# Mutating a minibinder against a PepSY domain-containing protein

The target was a PepSY domain-containing protein.

Target sequence: MGAMKTSIKVLSCTFALLLALWPAARADDDWRSLHDDVRAGRLVSLGSVLDWLEQHYVGNVIEVELDRDDGKVYYEIEMVGPQGQVVEFEFDAATGELVGIEGVNINGMKR

Starting binder: QKKFKIKFRYERVNGKSIITAYIRFADDENDEEVDGYFTADFPTASDSEVKEMFEKFFESILLR

Predicted starting complex, target first:
Amino acid sequence: MGAMKTSIKVLSCTFALLLALWPAARADDDWRSLHDDVRAGRLVSLGSVLDWLEQHYVGNVIEVELDRDDGKVYYEIEMVGPQGQVVEFEFDAATGELVGIEGVNINGMKR
Amino acid sequence: QKKFKIKFRYERVNGKSIITAYIRFADDENDEEVDGYFTADFPTASDSEVKEMFEKFFESILLR
Repeated sequence: MGAMKTSIKVLSCTFALLLALWPAARADDDWRSLHDDVRAGRLVSLGSVLDWLEQHYVGNVIEVELDRDDGKVYYEIEMVGPQGQVVEFEFDAATGELVGIEGVNINGMKR
Repeated sequence: QKKFKIKFRYERVNGKSIITAYIRFADDENDEEVDGYFTADFPTASDSEVKEMFEKFFESILLR
């Protein structure tokens, strides 16, 4: 059932609906803590990080993780480069600064 | 503060797009708990549409 009605806009709306119906096994406190961090300006937007990546590297993003460990929040982003290399970028989510790159032939993706 | 991990992954497999998303909130003492997980497939998307999917997914979670 992949008719003309299955566009990215429809998928995005379906995705948002699934998130709204996502049964929180955890209480609202878990979501509140995350949203407090965002409202306090403690996280830069993913869009700004992805824009930075596009300005500096050639490739396609295949995975984004946002995680908090030891009180710090990171964006971890995987890209596939034009030679098929998989490179992982780690950004401090509070500052938007790149703090790590792991992979092979990273220079082959650099703009 | 509690640990969390939020993951969104996009794969192209056999002419279809497969999205996997994963959300977990856990304390330091109980880090195996998973709050939600889903997988869906749909026709392939352009690179700019995929970027928009990543942005909208995280925006929806973070601004709720």

All structures and outcomes here were computed, with effects on binding judged from predicted complexes rather than measured.

## K3R and K51R

Following K3R and K51R, the complex showed improved predicted binding, and this variant became the parent. In the binder's helix, Arg51 kept the lysine's packing on target Leu50 and its salt bridges to Asp51 and Glu54, and added a hydrogen bond to the Gly47 backbone. Arginine's broad guanidinium group can serve several partners at once. In the first strand, Arg3 traded a salt bridge with target Asp69 for packing against it. Neither mutation can be credited alone.

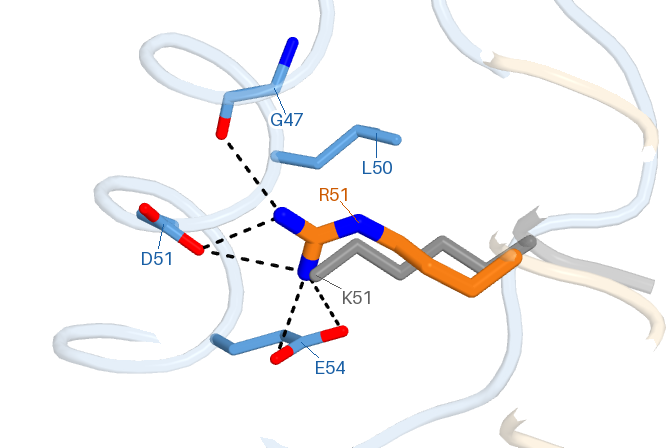
K51R beside target Gly47, Leu50, Asp51 and Glu54, with the old side chain gray, the new one orange and target residues blue. In every panel, a dashed line is a polar contact in that particular model; a bond that most other predictions lack is treated as absent in the text.

## I6Y and Y10F

The next variant carried I6Y and Y10F, and the computed verdict was strongly destabilizing for binding. Binder Ile6 and Tyr10 had made backbone hydrogen bonds to target Leu66 and Ile62, pairing strand with strand, and Ile6 had also touched Leu34. The variant could not be placed reliably on the target. A bulky tyrosine may have crowded position 6, though Y10F could also have contributed.

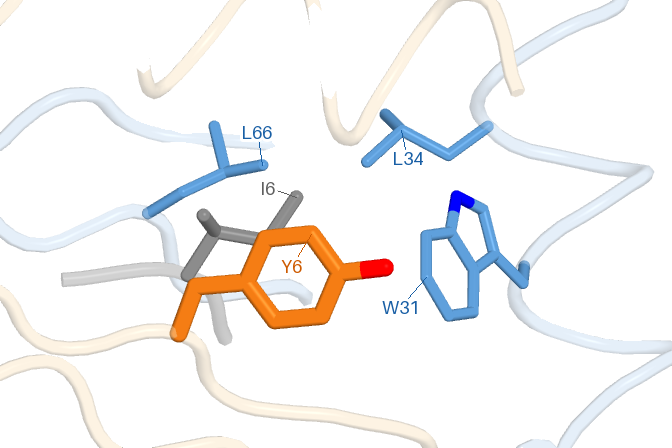
I6Y with target Trp31, Leu34 and Leu66.

## K5P and F42N

It would seem that K5P with F42N left predicted affinity far lower. Binder Lys5 had rested on target Asp67, and Phe42, in the third strand, on Leu11. No trustworthy binding arrangement emerged. Proline lacks a backbone NH and tends to disrupt strands, while asparagine is a poor substitute for a hydrophobic ring, so either could have been responsible.

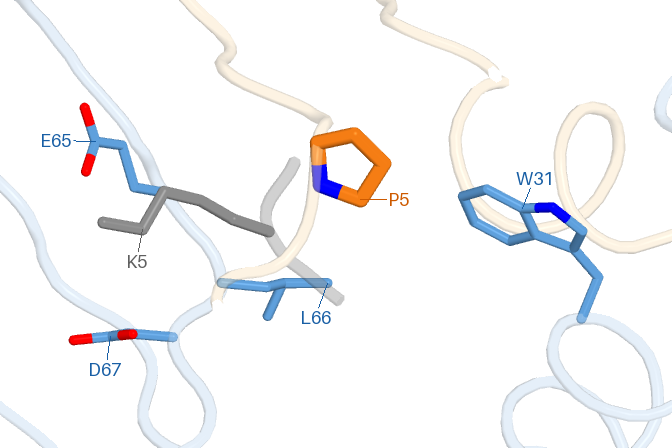
K5P with target Trp31, Glu65, Leu66 and Asp67.

## I23R

Per the model, I23R probably impaired recognition of the target. Like the isoleucine, Arg23 in the binder's second strand lay against target Trp22 and Trp31, and it added a hydrogen bond to the Pro23 backbone. Elsewhere, binder Phe38 lost touch with target Phe15. The tryptophans may prefer a compact, nonpolar neighbor.

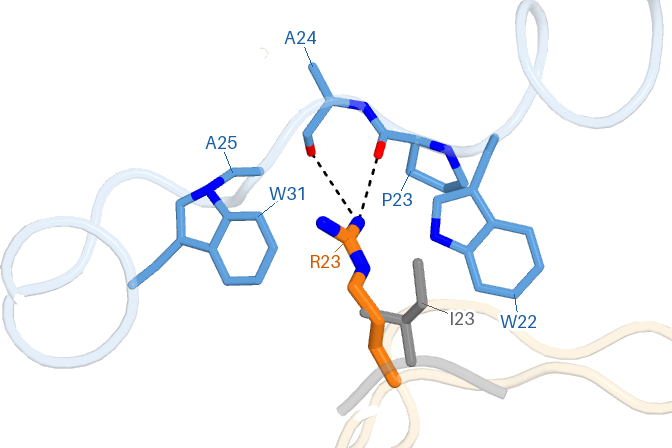
I23R among target Trp22, Pro23, Ala24, Ala25 and Trp31.

## F4L

F4L seemed to diminish predicted affinity. Phe4, in the binder's first strand, had reached target Leu34, Leu66, Asp67, Arg68 and Val73. Leucine kept the backbone hydrogen bond to Arg68 but packed only against Trp31 and Leu34, and the binder shifted. The larger, flat ring was probably needed to span the gap between the target's helix and sheet.

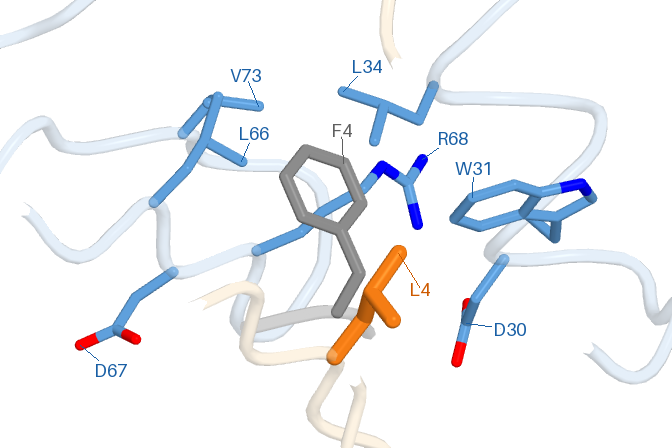
F4L with target Asp30, Trp31, Leu34, Leu66, Asp67, Arg68 and Val73.

## E55F

Following E55F, modelled binding was severely impaired. Glu55, in the binder's helix, had only grazed target Leu46, Gly47 and Leu50. Phenylalanine settled against Leu50 and Val61, but the binder moved, losing the salt bridge from its Lys2 to target Asp30 and the packing of its Arg9 on Ile62. Making room for the ring apparently cost more than the added hydrophobic contact returned.

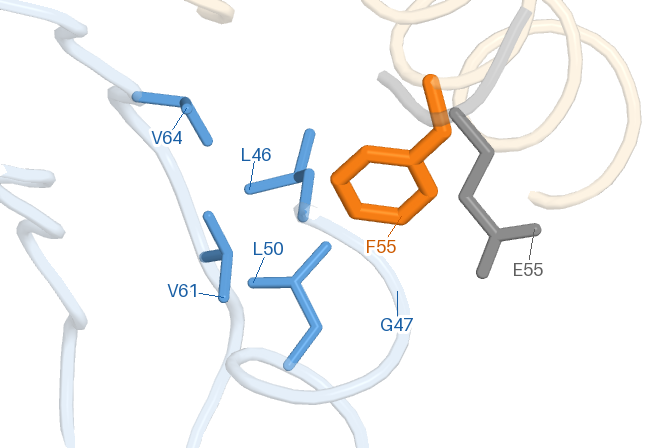
E55F with target Leu46, Gly47, Leu50, Val61 and Val64.

## I23Q and R51K

For I23Q with R51K, the computed verdict was destabilizing. Binder Gln23 hydrogen-bonded to target Trp22 but no longer packed on Trp31. Going back to lysine at binder position 51 preserved the salt bridges and gave up the bond to the target's Gly47 backbone. Either loss might explain the decline.

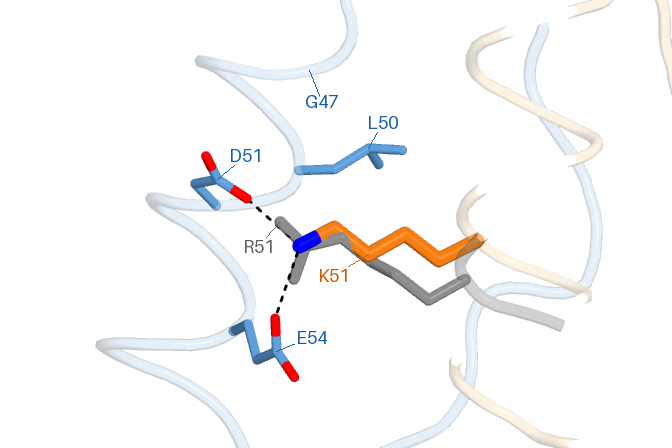
R51K with target Gly47, Leu50, Asp51 and Glu54.

## F25Y

It would seem that F25Y lowered predicted affinity. Phe25, in the binder's second strand, had nestled among target Arg26, Asp30, Trp31 and Leu34, whereas tyrosine merely brushed Arg26. Binder Phe4 also came away from target Leu66 and Asp67. The added hydroxyl may have been hard to accommodate where the plain ring sat.

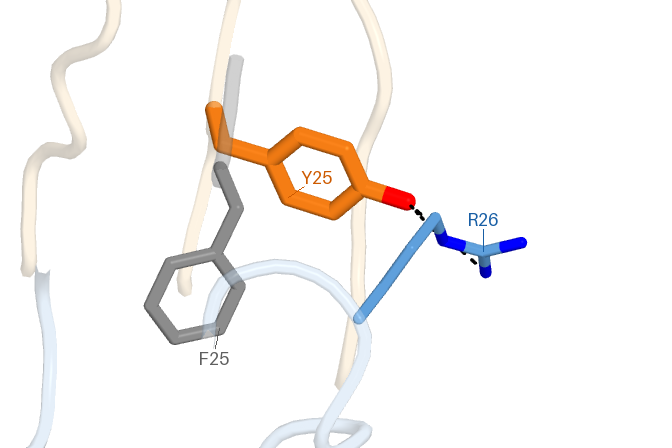
F25Y near target Arg26, with the old binder laid onto the new pose.

## F25G

Per the model, F25G probably weakened recognition. With no side chain, binder position 25 made no lasting contact with the target. Binder Phe4 and Ile6 now touched target Trp31, but that apparently did not make up for the missing ring. Glycine's flexibility may also have loosened the strand.

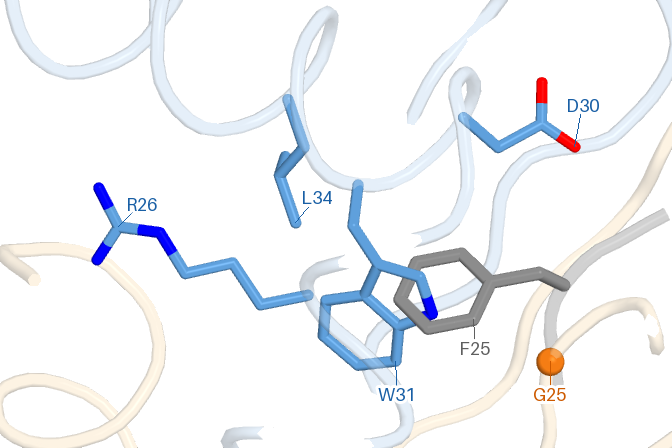
F25G with target Arg26, Asp30, Trp31 and Leu34.

## L63S

L63S seemed to leave predicted affinity intact, and the parent was retained. Near the binder's C-terminus, leucine and serine alike only skimmed target His35. So peripheral a position probably had little hydrophobic contact to lose.

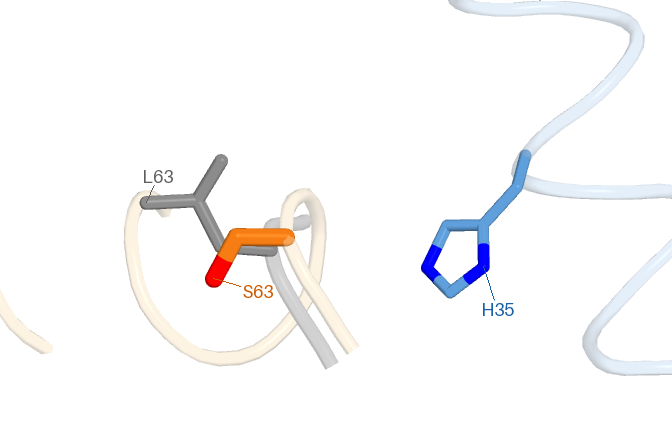
L63S beside target His35.

## K2H

Following K2H, modelled binding was essentially unchanged, and the mutation was not carried forward. Histidine, at the start of the binder's first strand, still touched target Ser33 but lost the lysine's salt bridge to Asp30 and backbone hydrogen bond to Arg68. Those interactions may be worth little, as is common where water can compete for them.

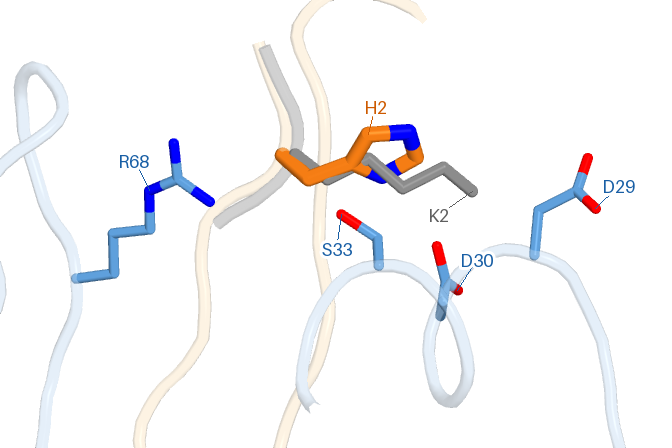
K2H with target Asp29, Asp30, Ser33 and Arg68.

## F25L

The computed verdict on F25L was destabilizing for binding. Binder Leu25 held on to target Trp31 but let go of Arg26, Asp30 and Leu34. Being hydrophobic was apparently not enough, since the branched side chain covered less of the patch than the ring had.

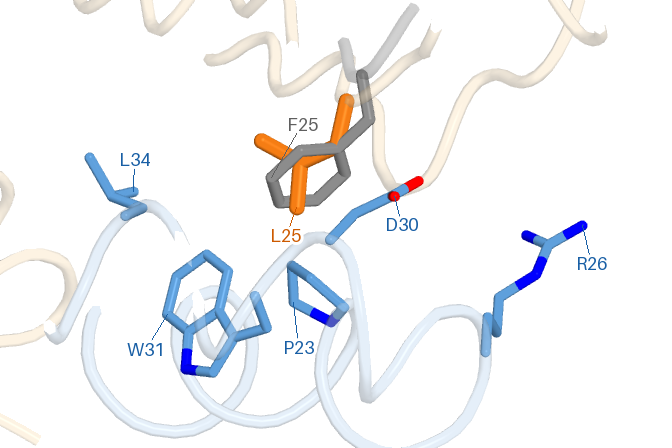
F25L with target Pro23, Arg26, Asp30, Trp31 and Leu34.

## K2R and F25M

It would seem that K2R with F25M reduced predicted affinity. Binder Arg2 preserved the salt bridge to target Asp30 and the backbone bond to Arg68, while Met25 reached Asp30 and Trp31 but not Arg26 or Leu34. The earlier single mutations make methionine the likelier cause, though it was not tested alone.

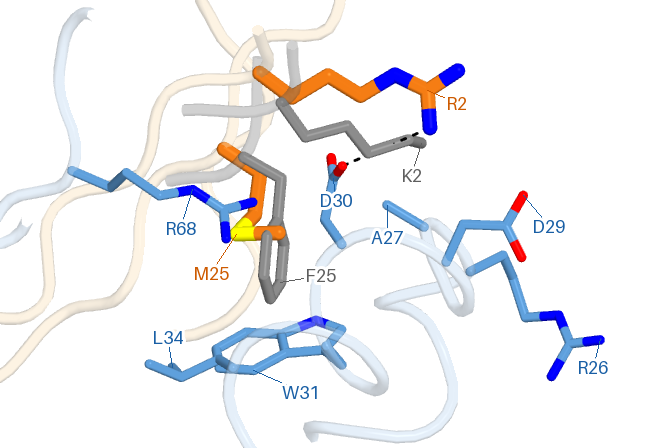
K2R and F25M with target Arg26, Ala27, Asp29, Asp30, Trp31, Leu34 and Arg68.

## F25W and R51E

Per the model, F25W with R51E probably impaired recognition severely. Binder Trp25, despite its size, packed only on target Trp31. Binder Glu51 lost the salt bridges to target Asp51 and Glu54 and put a negative charge close to the latter, and the binder shifted. Charge repulsion and a poorly fitting ring may both have played a part.

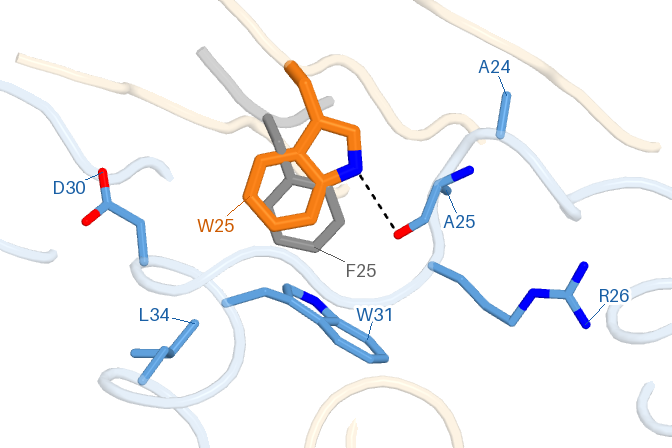
F25W with target Ala24, Ala25, Arg26, Asp30, Trp31 and Leu34.

## F25A and F54L

F25A with F54L seemed to diminish predicted affinity sharply. Phe54, in the binder's helix, had lain along the target strand from Val61 to Val64, but leucine touched only Leu46 and Val64. As the binder moved, its Ala25 met target Ala25 and Trp31 and made a backbone hydrogen bond to Ala27. These new contacts probably could not replace the rings, whose separate contributions remained unresolved.

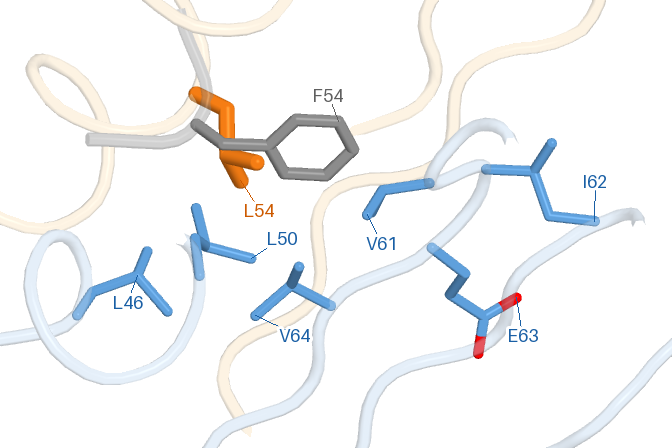
F54L with target Leu46, Leu50, Val61, Ile62, Glu63 and Val64.

## F38V and L63A

Following F38V and L63A, predicted binding stayed about the same, so the parent was kept. In the binder's third strand, Val38 touched target Trp22 in place of the phenylalanine's partners, Phe15 and Leu18. Binder Ala63 remained at the fringe of target His35. Position 38 appeared able to take a smaller hydrophobic residue, at least in this pairing.

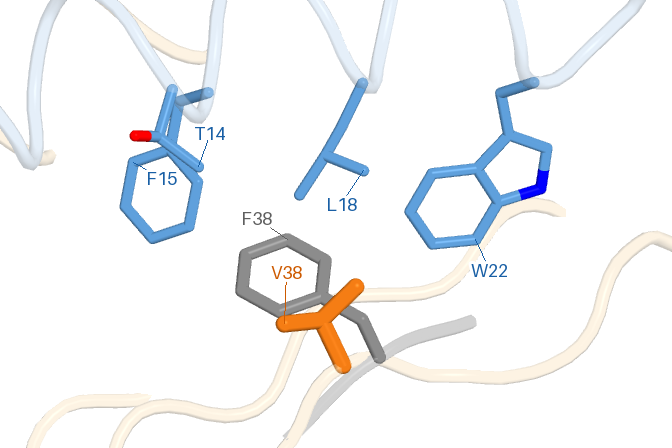
F38V with target Thr14, Phe15, Leu18 and Trp22.

## N30L

The computed verdict on N30L was stabilizing for binding, and this variant became the parent. Neither asparagine nor leucine in this binder loop made persistent contact with the target. Elsewhere, binder Gln1 gained a hydrogen bond to the target's Asp70 backbone, and binder Lys5 packed against Glu65. The effect may have been indirect, and the contacts do not show how it arose.

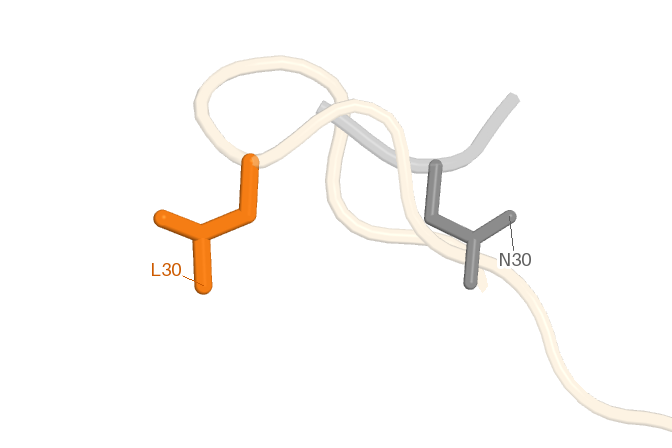
N30L, with the old binder laid onto the new pose and no target residue close enough to be drawn.

## F25Y and L63S

It would seem that F25Y with L63S left predicted affinity below that of the new parent. Binder Phe25 had packed on target Asp30 and Trp31. Tyrosine left Trp31, lying against Asp30, Ser33 and Leu34 and hydrogen-bonding to Asp37. Binder Ser63 made a backbone hydrogen bond to target His35, while binder Gln1 lost its links to Asp70 and Gly71. Since L63S had earlier been neutral, tyrosine was the more likely cause.

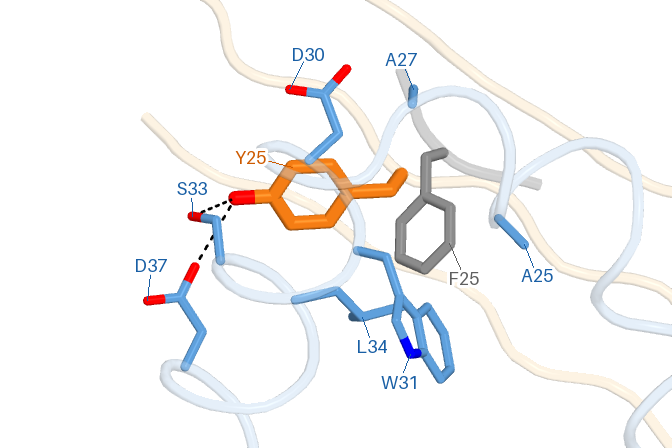
F25Y with target Ala25, Ala27, Asp30, Trp31, Ser33, Leu34 and Asp37.

## F25Y on the Leu30 parent

Per the model, F25Y alone probably impaired recognition in this parent too. Binder Tyr25 exchanged target Asp30 and Trp31 for Ser33, Leu34 and Asp37, and binder Ile61 also lost Trp31. The decline therefore did not require L63S. In every variant that carried it, tyrosine failed to take over phenylalanine's place against Trp31.

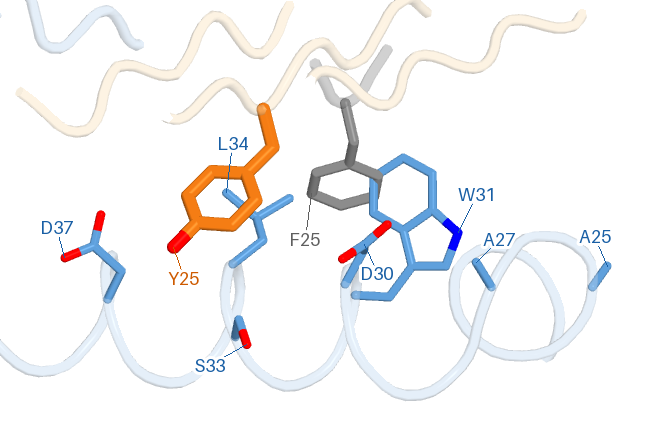
F25Y in the Leu30 parent, with target Ala25, Ala27, Asp30, Trp31, Ser33, Leu34 and Asp37.

## The final design

The best design carried K3R, N30L and K51R. It was predicted to bind far better than the starting binder, with a confidently modelled interface.

Final binder: QKRFKIKFRYERVNGKSIITAYIRFADDELDEEVDGYFTADFPTASDSEVREMFEKFFESILLR

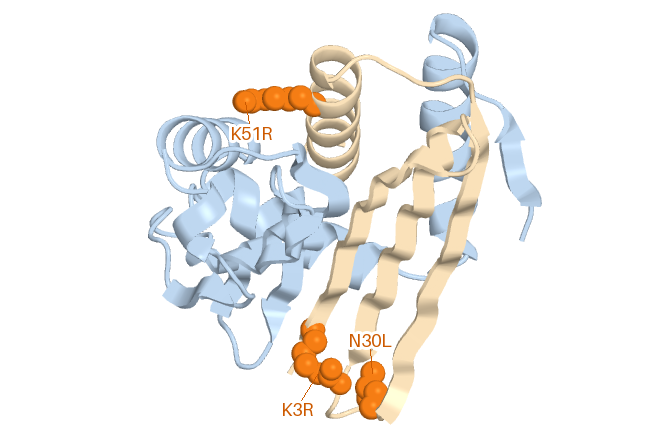
The whole final complex, with the target pale blue, the binder pale orange and the side chains that differ from the start as orange spheres.

## What this target wants from a binder

The predictions favored an intact binder strand paired with the target's sheet, with the backbones of binder residues 4, 6, 8 and 10 bonded to target Arg68, Leu66, Val64 and Ile62. Along it, binder Lys5 and Arg9 supplied positive charges for target Glu65, Glu63 and Glu78. Proline at position 5 and tyrosine at 6 looked risky, although each was tested only alongside another mutation.

They also favored well-fitted hydrophobic side chains. Binder Phe4 bridged the target's helix and sheet better than leucine. Against target Trp31, no replacement tried matched binder Phe25, whether smaller, larger or more polar, and nonpolar Ile23 was preferred beside Trp22 and Trp31. In the binder's helix, Phe54 and Phe58 covered the target's sheet edge, though the former was changed only in a pair and the latter never.

Facing target Asp51 and Glu54, the best models had a positive charge at binder position 51, as an arginine that also reached the Gly47 backbone. The predictions argued against a bulky ring at position 55 and, less directly, an acid at 51. Binder positions 2, 38 and 63 looked more forgiving, and leucine was favored at 30 without a direct contact. New contacts alone were no guarantee of better predicted binding, particularly when they came at the expense of established packing.